# Side-chain replacements in a nanobody against an NTF2 family protein

Our target was a nuclear transport factor 2 (NTF2) family protein from Paenibacillus.

Target sequence: MIEREQVIEKYFQSWIHKNNSILSQIFDPNIAYTECYGPEYHGLATITKWFDDWNTRGTVLVWTIKQFIHQGSMTAVEWYFKCEYESVLSLYII

Starting nanobody, numbered sequentially along the chain: QVQLQESGGGSVQAGGSLRLSCVASGSIGSIQRMDWYRQAPGKQRELVAGITNTGYTTYGDFVKGRFTISRDNAKNTVYLQMDSLKPEDTAVYYCAALVLYSEDDAERYWGHGTQVTVSS

The predicted pose of the binder on its target:
Amino acid sequence: MIEREQVIEKYFQSWIHKNNSILSQIFDPNIAYTECYGPEYHGLATITKWFDDWNTRGTVLVWTIKQFIHQGSMTAVEWYFKCEYESVLSLYII
Amino acid sequence: QVQLQESGGGSVQAGGSLRLSCVASGSIGSIQRMDWYRQAPGKQRELVAGITNTGYTTYGDFVKGRFTISRDNAKNTVYLQMDSLKPEDTAVYYCAALVLYSEDDAERYWGHGTQVTVSS
């Protein structure tokens, strides 16, 4: 398993475990993070606050990697995702 | 199916302590984590503490070292030791379990809740 794949697996597991302490090993301090339907987060501190706030009221139940597709410096991930937020179940397949 | 039964709630003076227990039973897959949540009247349910099957613990910011979660895997039981209790901690405390049945099949189970009342 190559290094970028390991980082992505660690990131998914950090949500499963609600483990914010690992985020500094995953993200550059100056990261730009964009949610598919939502805001952009700039910097590790901002992402960590979002992570903590979300995990107070939500829980990622499943986040399973199905495959990686690499091309140069870009990686796409196919995954299956299920969460509950404020007691509402959400399901995403990408 | 999984059933969760909380116990140990009650009334205590500010500065006091309580220990909550949650026992999981029933026909289940693998429990991945167990959590304590709380809900005060008019507020949203919020995470208090959680523990994974590997022993990793998480606490809500408001806990500030006052509470400790632990587990006994042989009994499928988690405990929440609550020390230095404040009136703001008054809520119904719920146990929750995340059970993984297969790679893409996990389910969240909730207990009935136990009342904690902290008087000033």

Every structure and binding effect here was predicted by computation, and none was measured.

## Round 1: R to G at position 33, L to V at position 98

We flagged this pair as probably indistinguishable from the incumbent, our best design so far. In CDR1, R33 had hydrogen-bonded to the backbone of target H17 and rested against target K18; glycine made no lasting contact. In CDR3, L98 had leaned on target L61, while valine met target V62. The nanobody also sat differently, which may have offset the lost contacts. We kept the starting design.

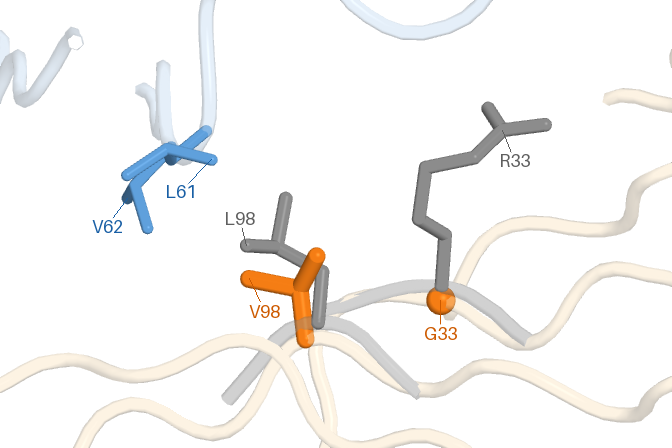
R to G at position 33 and L to V at position 98 with target L61 and V62, the old binder laid onto the new pose, with old side chains gray, new ones orange and target residues blue. Dashes in these pictures mark polar contacts in a single prediction; the discussion ignores those that don't recur across predictions.

## Round 2: Q to L at position 32, R to V at position 108

The binding outlook for this pair was likely very negative. Q32, in CDR1, had only grazed target I16. R108, in CDR3, had lain across target strand residues T59, L61 and E84, with a hydrogen bond to T59 and a salt bridge to E84. Valine has neither that reach nor that charge, so we suspected position 108, but the variant could not be placed reliably and neither replacement was tested alone.

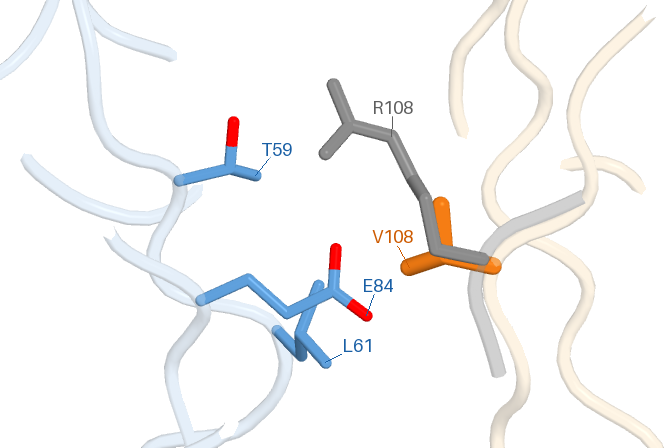
R to V at position 108, laid onto the earlier pose with target T59, L61 and E84.

## Round 3: R to K at position 33, T to Y at position 58

With these replacements, the predicted interaction was undermined. Binder R33 and, in CDR2, T58 had both hydrogen-bonded to the target backbone around H17 and K18. Lysine keeps the charge but offers fewer hydrogen-bonding options, and tyrosine carries its hydroxyl much farther out than threonine. Either might have spoiled the fit; no dependable pose emerged to tell us.

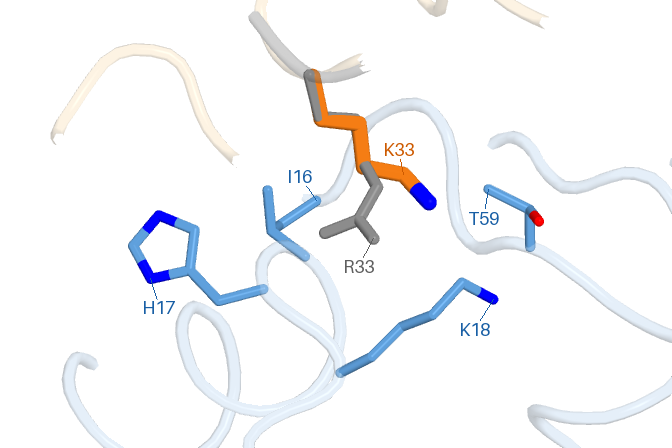
R to K at position 33, laid onto the earlier pose with target I16, H17, K18 and T59.

## Round 4: A to L at position 106

Had we adopted leucine here, the target was expected to be held far more weakly. A106, in CDR3, had nestled against target L61 while its backbone hydrogen-bonded to target K82. The variant's placement was uncertain, but a backbone bond requires a close approach, and a larger side chain plausibly prevented it.

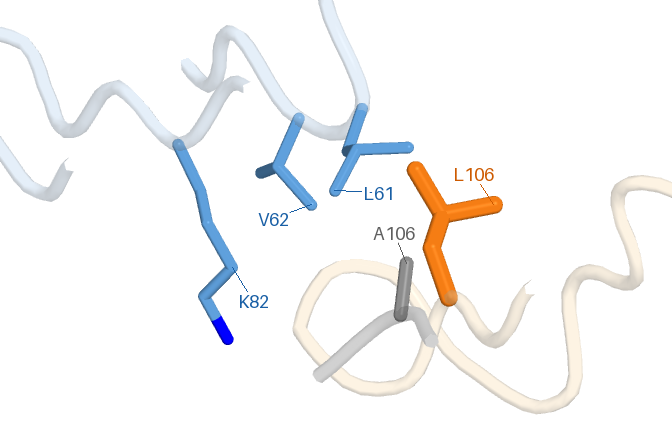
A to L at position 106, with target L61, V62 and K82.

## Round 5: T to S at position 52, E to Y at position 107

Next to the incumbent, this variant was predicted to bind far worse. T52, in CDR2, had touched target H17, and E107, in CDR3, had no persistent partner on the target. Serine removes just a methyl group, whereas tyrosine trades a charge for a bulky ring. With no trustworthy pose, the contacts did not explain so large a drop.

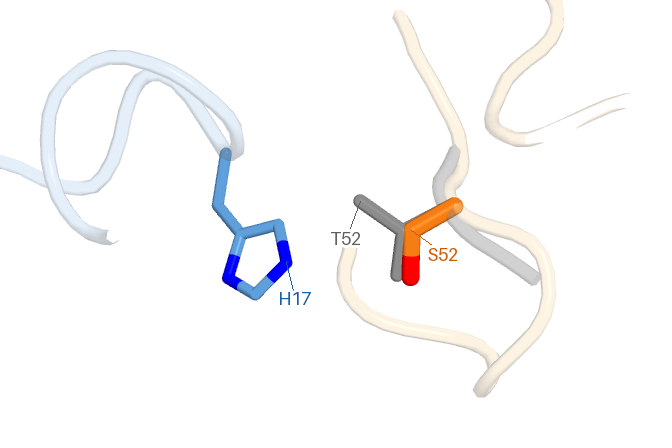
T to S at position 52, laid onto the earlier pose with target H17.

## Round 6: T to G at position 52, R to D at position 108

We flagged this pair as probably much looser than the incumbent. Glycine removed the binder side chain that had met target H17. Aspartate put a negative charge where binder R108 had paired with the negative target E84. Repulsion was a reasonable guess, but we had no reliable structure and could not separate the two effects.

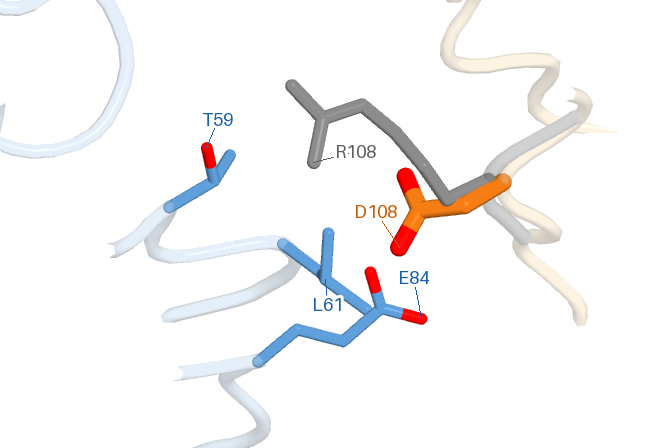
R to D at position 108, laid onto the earlier pose with target T59, L61 and E84.

## Round 7: A to Y at position 106

The outlook for binding with tyrosine was likely strongly negative. As with leucine, the model could not settle on a pose. Aliphatic and aromatic bulk had now both fared badly on their own, suggesting that binder A106 had little spare room beside target L61 and K82.

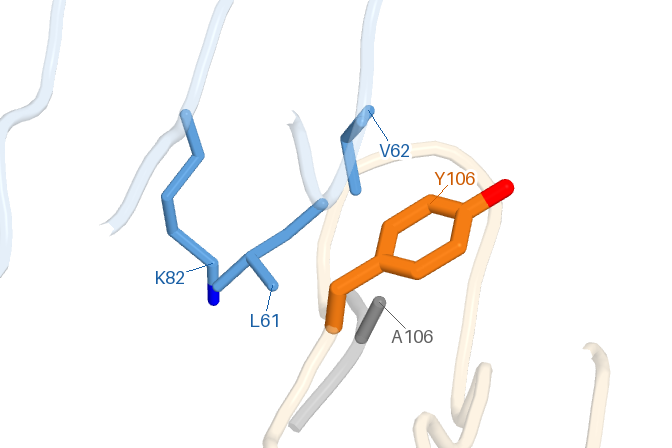
A to Y at position 106, laid onto the earlier pose with target L61, V62 and K82.

## Round 8: R to V at position 33, T to V at position 58

These two valines severely undermined the modelled interaction. Valine resembles threonine in shape but lacks its hydroxyl, and it cannot imitate arginine's long, polar reach. Both binder positions therefore lost groups suited to bonding with the target backbone at H17 and K18. That was a possible cause, though the variant's pose remained unresolved.

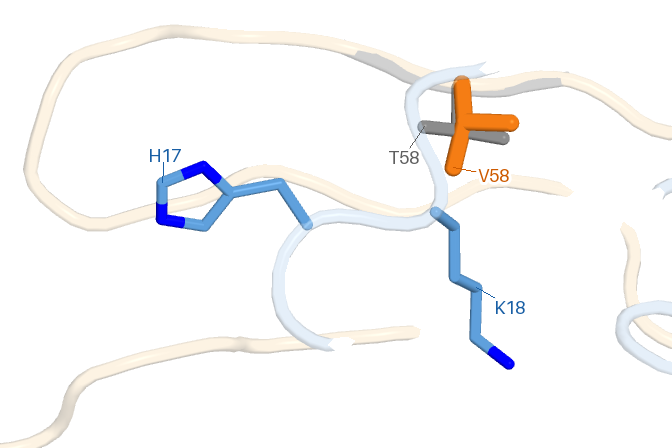
T to V at position 58, laid onto the earlier pose with target H17 and K18.

## Round 9: T to I at position 52, E to D at position 103

Had this pair been adopted, the predicted hold on the target would have been much weaker. E103, in CDR3, had lain against target T64, bonded to it through the backbone, and formed a salt bridge with target K66. Aspartate keeps the charge on a shorter arm, while isoleucine at 52 adds bulk beside target H17. Lacking a credible pose, we could blame neither individually.

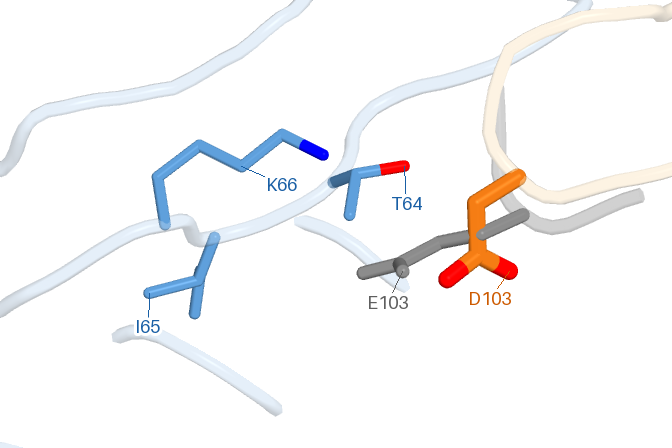
E to D at position 103, laid onto the earlier pose with target T64, I65 and K66.

## Round 10: R to P at position 33, T to V at position 58

Compared with the incumbent, this variant was computed to bind much worse, and it found no convincing placement. As in round 8, both binder side chains facing target H17 and K18 lost their polar groups. Proline also constrains the backbone, so it may have distorted CDR1.

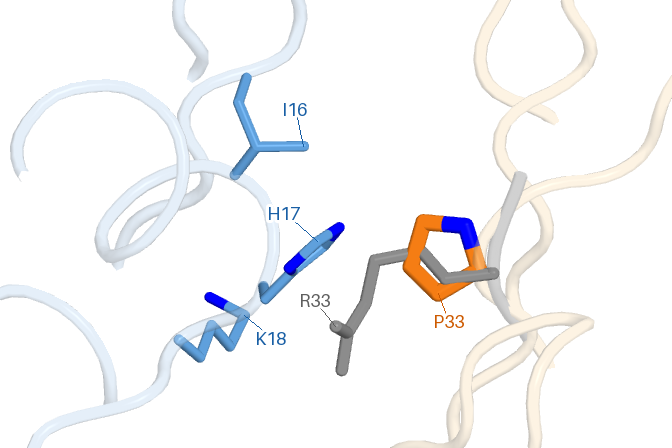
R to P at position 33, laid onto the earlier pose with target I16, H17 and K18.

## Round 11: Y to S at position 56, D to F at position 104

We marked this pair as probably looser than the incumbent. Binder Y56, in CDR2, had rested on target N19 and hydrogen-bonded to it. D104, in CDR3, had a hydrogen bond to target T64, a salt bridge to K66 and contact with Y80. Serine is much shorter than tyrosine, and phenylalanine cannot make aspartate's polar bonds. The pose was too uncertain to show which mattered.

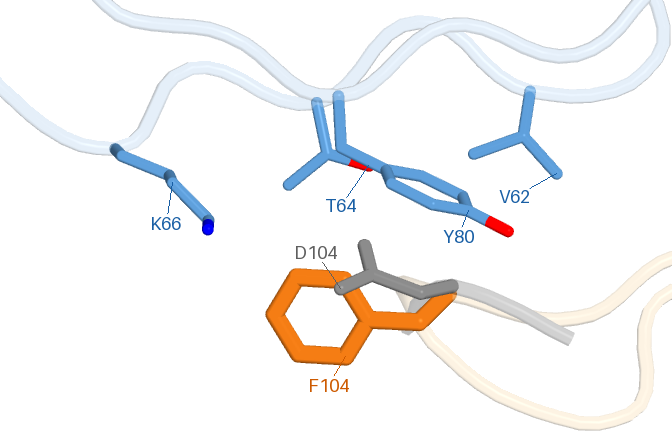
D to F at position 104, with target V62, T64, K66 and Y80.

## Round 12: T to S at position 52, Y to T at position 56

The binding outlook for this pair was likely positive, and it became the incumbent. Binder S52 still met target H17, and binder T56 still touched target N19, though without the hydrogen bond. Binder T54 gained contact with H17. Meanwhile, framework L47 lost its contact with target K18 and its backbone bond to target T56, and binder R33 came near the like charge of K18.

Smaller side chains may have let CDR2 settle against the end of this target helix, although neither replacement earned the credit alone. Serine at 52 had also appeared in round 5, so that drop probably depended on the accompanying tyrosine at 107.

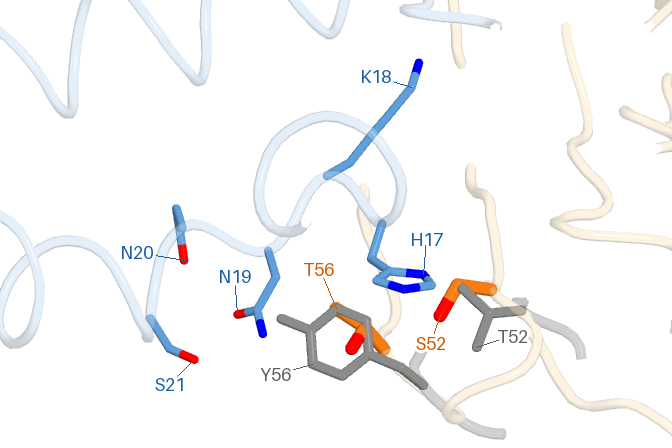
T to S at position 52 and Y to T at position 56, with target H17, K18, N19, N20 and S21.

## Round 13: T to L at position 58

Leucine here badly undermined the predicted interaction. In the new incumbent, binder T58 had hydrogen-bonded to the backbone of target K18. Leucine is larger and has no hydroxyl, so crowding, the lost bond or both could have been responsible. The variant gave no reliable pose.

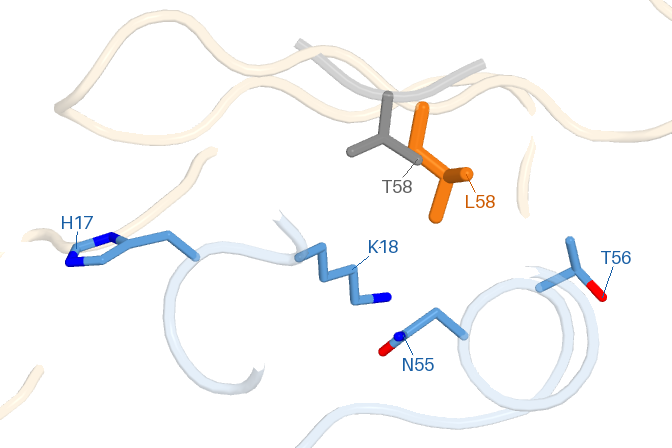
T to L at position 58, with target H17, K18, N55 and T56.

## Round 14: T to V at position 58, D to Y at position 104

Had we taken this pair, the target was expected to be held more weakly. Binder V58 touched target K18 but lacked the hydrogen bond. Binder Y104 lay against target T64 and Y80, giving up aspartate's bonds to T64 and K66. Binder E103 lost its own salt bridge to K66, and binder T54 left target H17. Nonpolar contact apparently did not repay those losses.

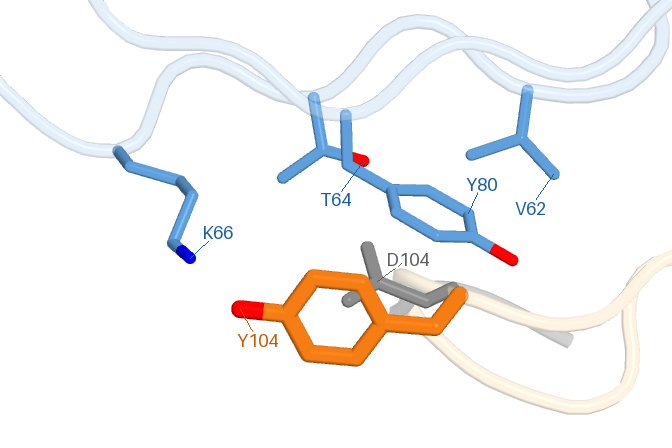
D to Y at position 104, with target V62, T64, K66 and Y80.

## Round 15: D to Y at position 104

Next to the incumbent, the variant with this tyrosine alone was predicted to bind worse. The ring touched target Y80, but the bonds to target T64 and K66 were gone, and binder E103 and T54 lost the same contacts as in round 14. A new salt bridge from binder D105 to target K82 seemed insufficient compensation. Tyrosine could thus produce a drop without the valine at 58.

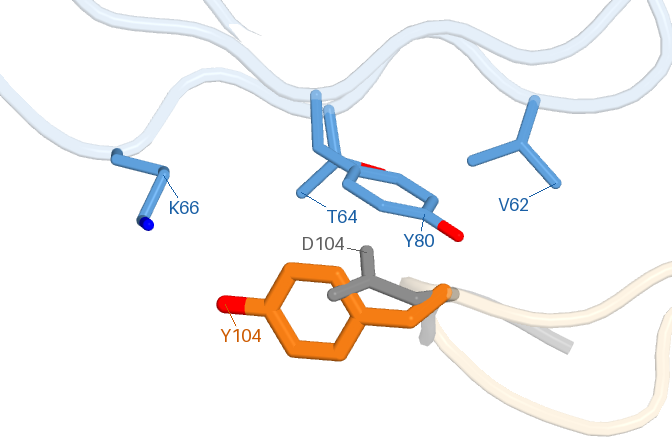
D to Y at position 104, with target V62, T64, K66 and Y80.

## Round 16: L to R at position 100, E to R at position 107

We flagged these arginines as probably giving a tighter binder, and carried both forward. Neither CDR3 position had held a lasting target contact. Afterwards, R100 only brushed target T64, R107 still had no partner, and binder A106 lost contact with target L61. The contacts did not explain the gain; a change in overall charge or loop shape might have contributed.

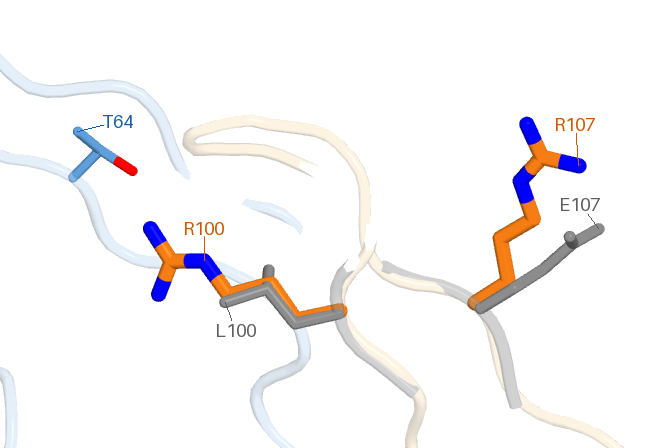
L to R at position 100 and E to R at position 107, with target T64.

## Round 17: R to P at position 33

The outlook for binding with proline alone was likely very negative, and its pose could not be established. Binder R33 had kept its hydrogen bond to the backbone of target H17, despite lying against the positive target K18. Glycine had been tolerated in round 1, with a second replacement and a different pose, so proline's rigidity may have mattered as well as the lost arginine.

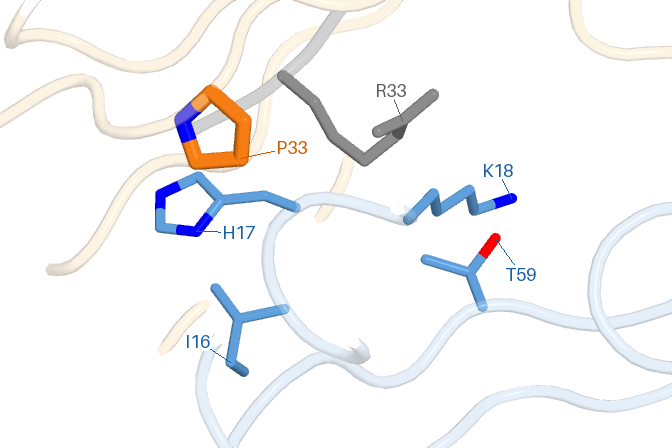
R to P at position 33, with target I16, H17, K18 and T59.

## Round 18: L to N at position 98

Due to asparagine, the modelled interaction was reinforced, and this variant became the incumbent. Binder L98 had simply leaned on target L61. N98 kept that contact and added a hydrogen bond to target T59, while binder A106 regained L61. Binder R108 lost its hydrogen bond to T59 and its salt bridge to target E84, so those were evidently dispensable here. We inferred that a compact amide suited a spot where a hydroxyl lay beside a hydrophobic side chain.

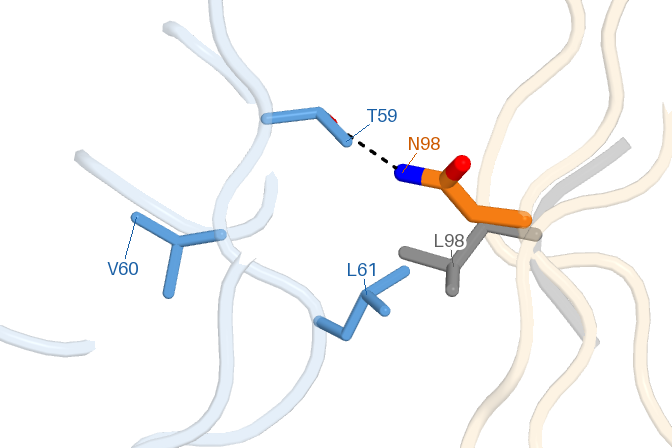
L to N at position 98, with target T59, V60 and L61.

## Round 19: D to Y at position 104

Had tyrosine been adopted in this background, the target was predicted to be held about equally tightly. Aspartate's polar bonds disappeared again, as did the salt bridge from binder E103 to target K66. This time, however, the ring lay against target T64, K66 and Y80 together, and that broader contact may have balanced the loss. We kept aspartate.

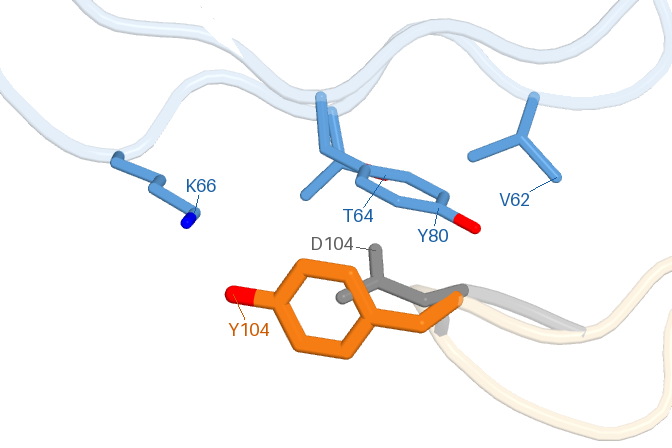
D to Y at position 104, with target V62, T64, K66 and Y80.

## What this target wanted

The best design came from round 18 and carried S52, T56, R100, R107 and N98. It was predicted to bind far better than the start, with moderate confidence in its interface.

Final sequence: QVQLQESGGGSVQAGGSLRLSCVASGSIGSIQRMDWYRQAPGKQRELVAGISNTGTTTYGDFVKGRFTISRDNAKNTVYLQMDSLKPEDTAVYYCAANVRYSEDDARRYWGHGTQVTVSS

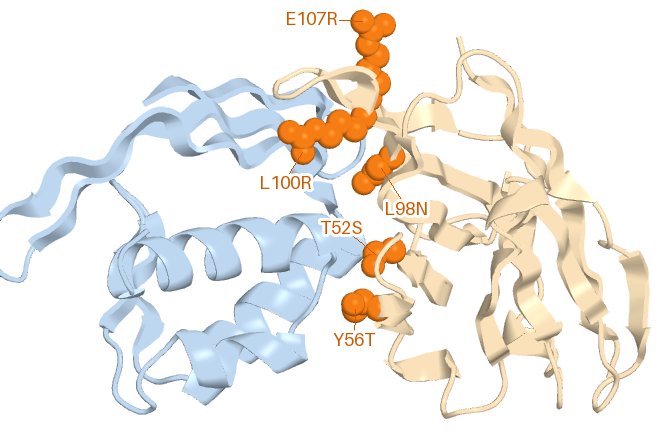
The whole final complex, with the target pale blue, the binder pale orange and side chains that differ from the start as orange spheres.

At target H17, K18 and N19, the predictions favored small polar CDR2 residues, namely S52, T54 and T56, alongside R33 bonding to the target backbone. Nearby, framework L47 rested on target T56. They also favored keeping binder T58, although it was not among the final contacts.

On the target's strands, they favored an amide at binder position 98 for target T59 and L61, and a small alanine at 106, close to L61 and K82. Acidic binder residues E103 and D104 served target T64 and K66, with tyrosine at 104 at best breaking even. The long binder R108 covered target T59 and E84 even without its salt bridge. Arginines at 100 and 107 were favored as a pair, for reasons that stayed unclear.

The clearest things to avoid, each predicted to be very costly on its own, were leucine or tyrosine at 106, leucine at 58 and proline at 33. Shortening R108 or E103 also looked risky, but those replacements were only ever tried in pairs.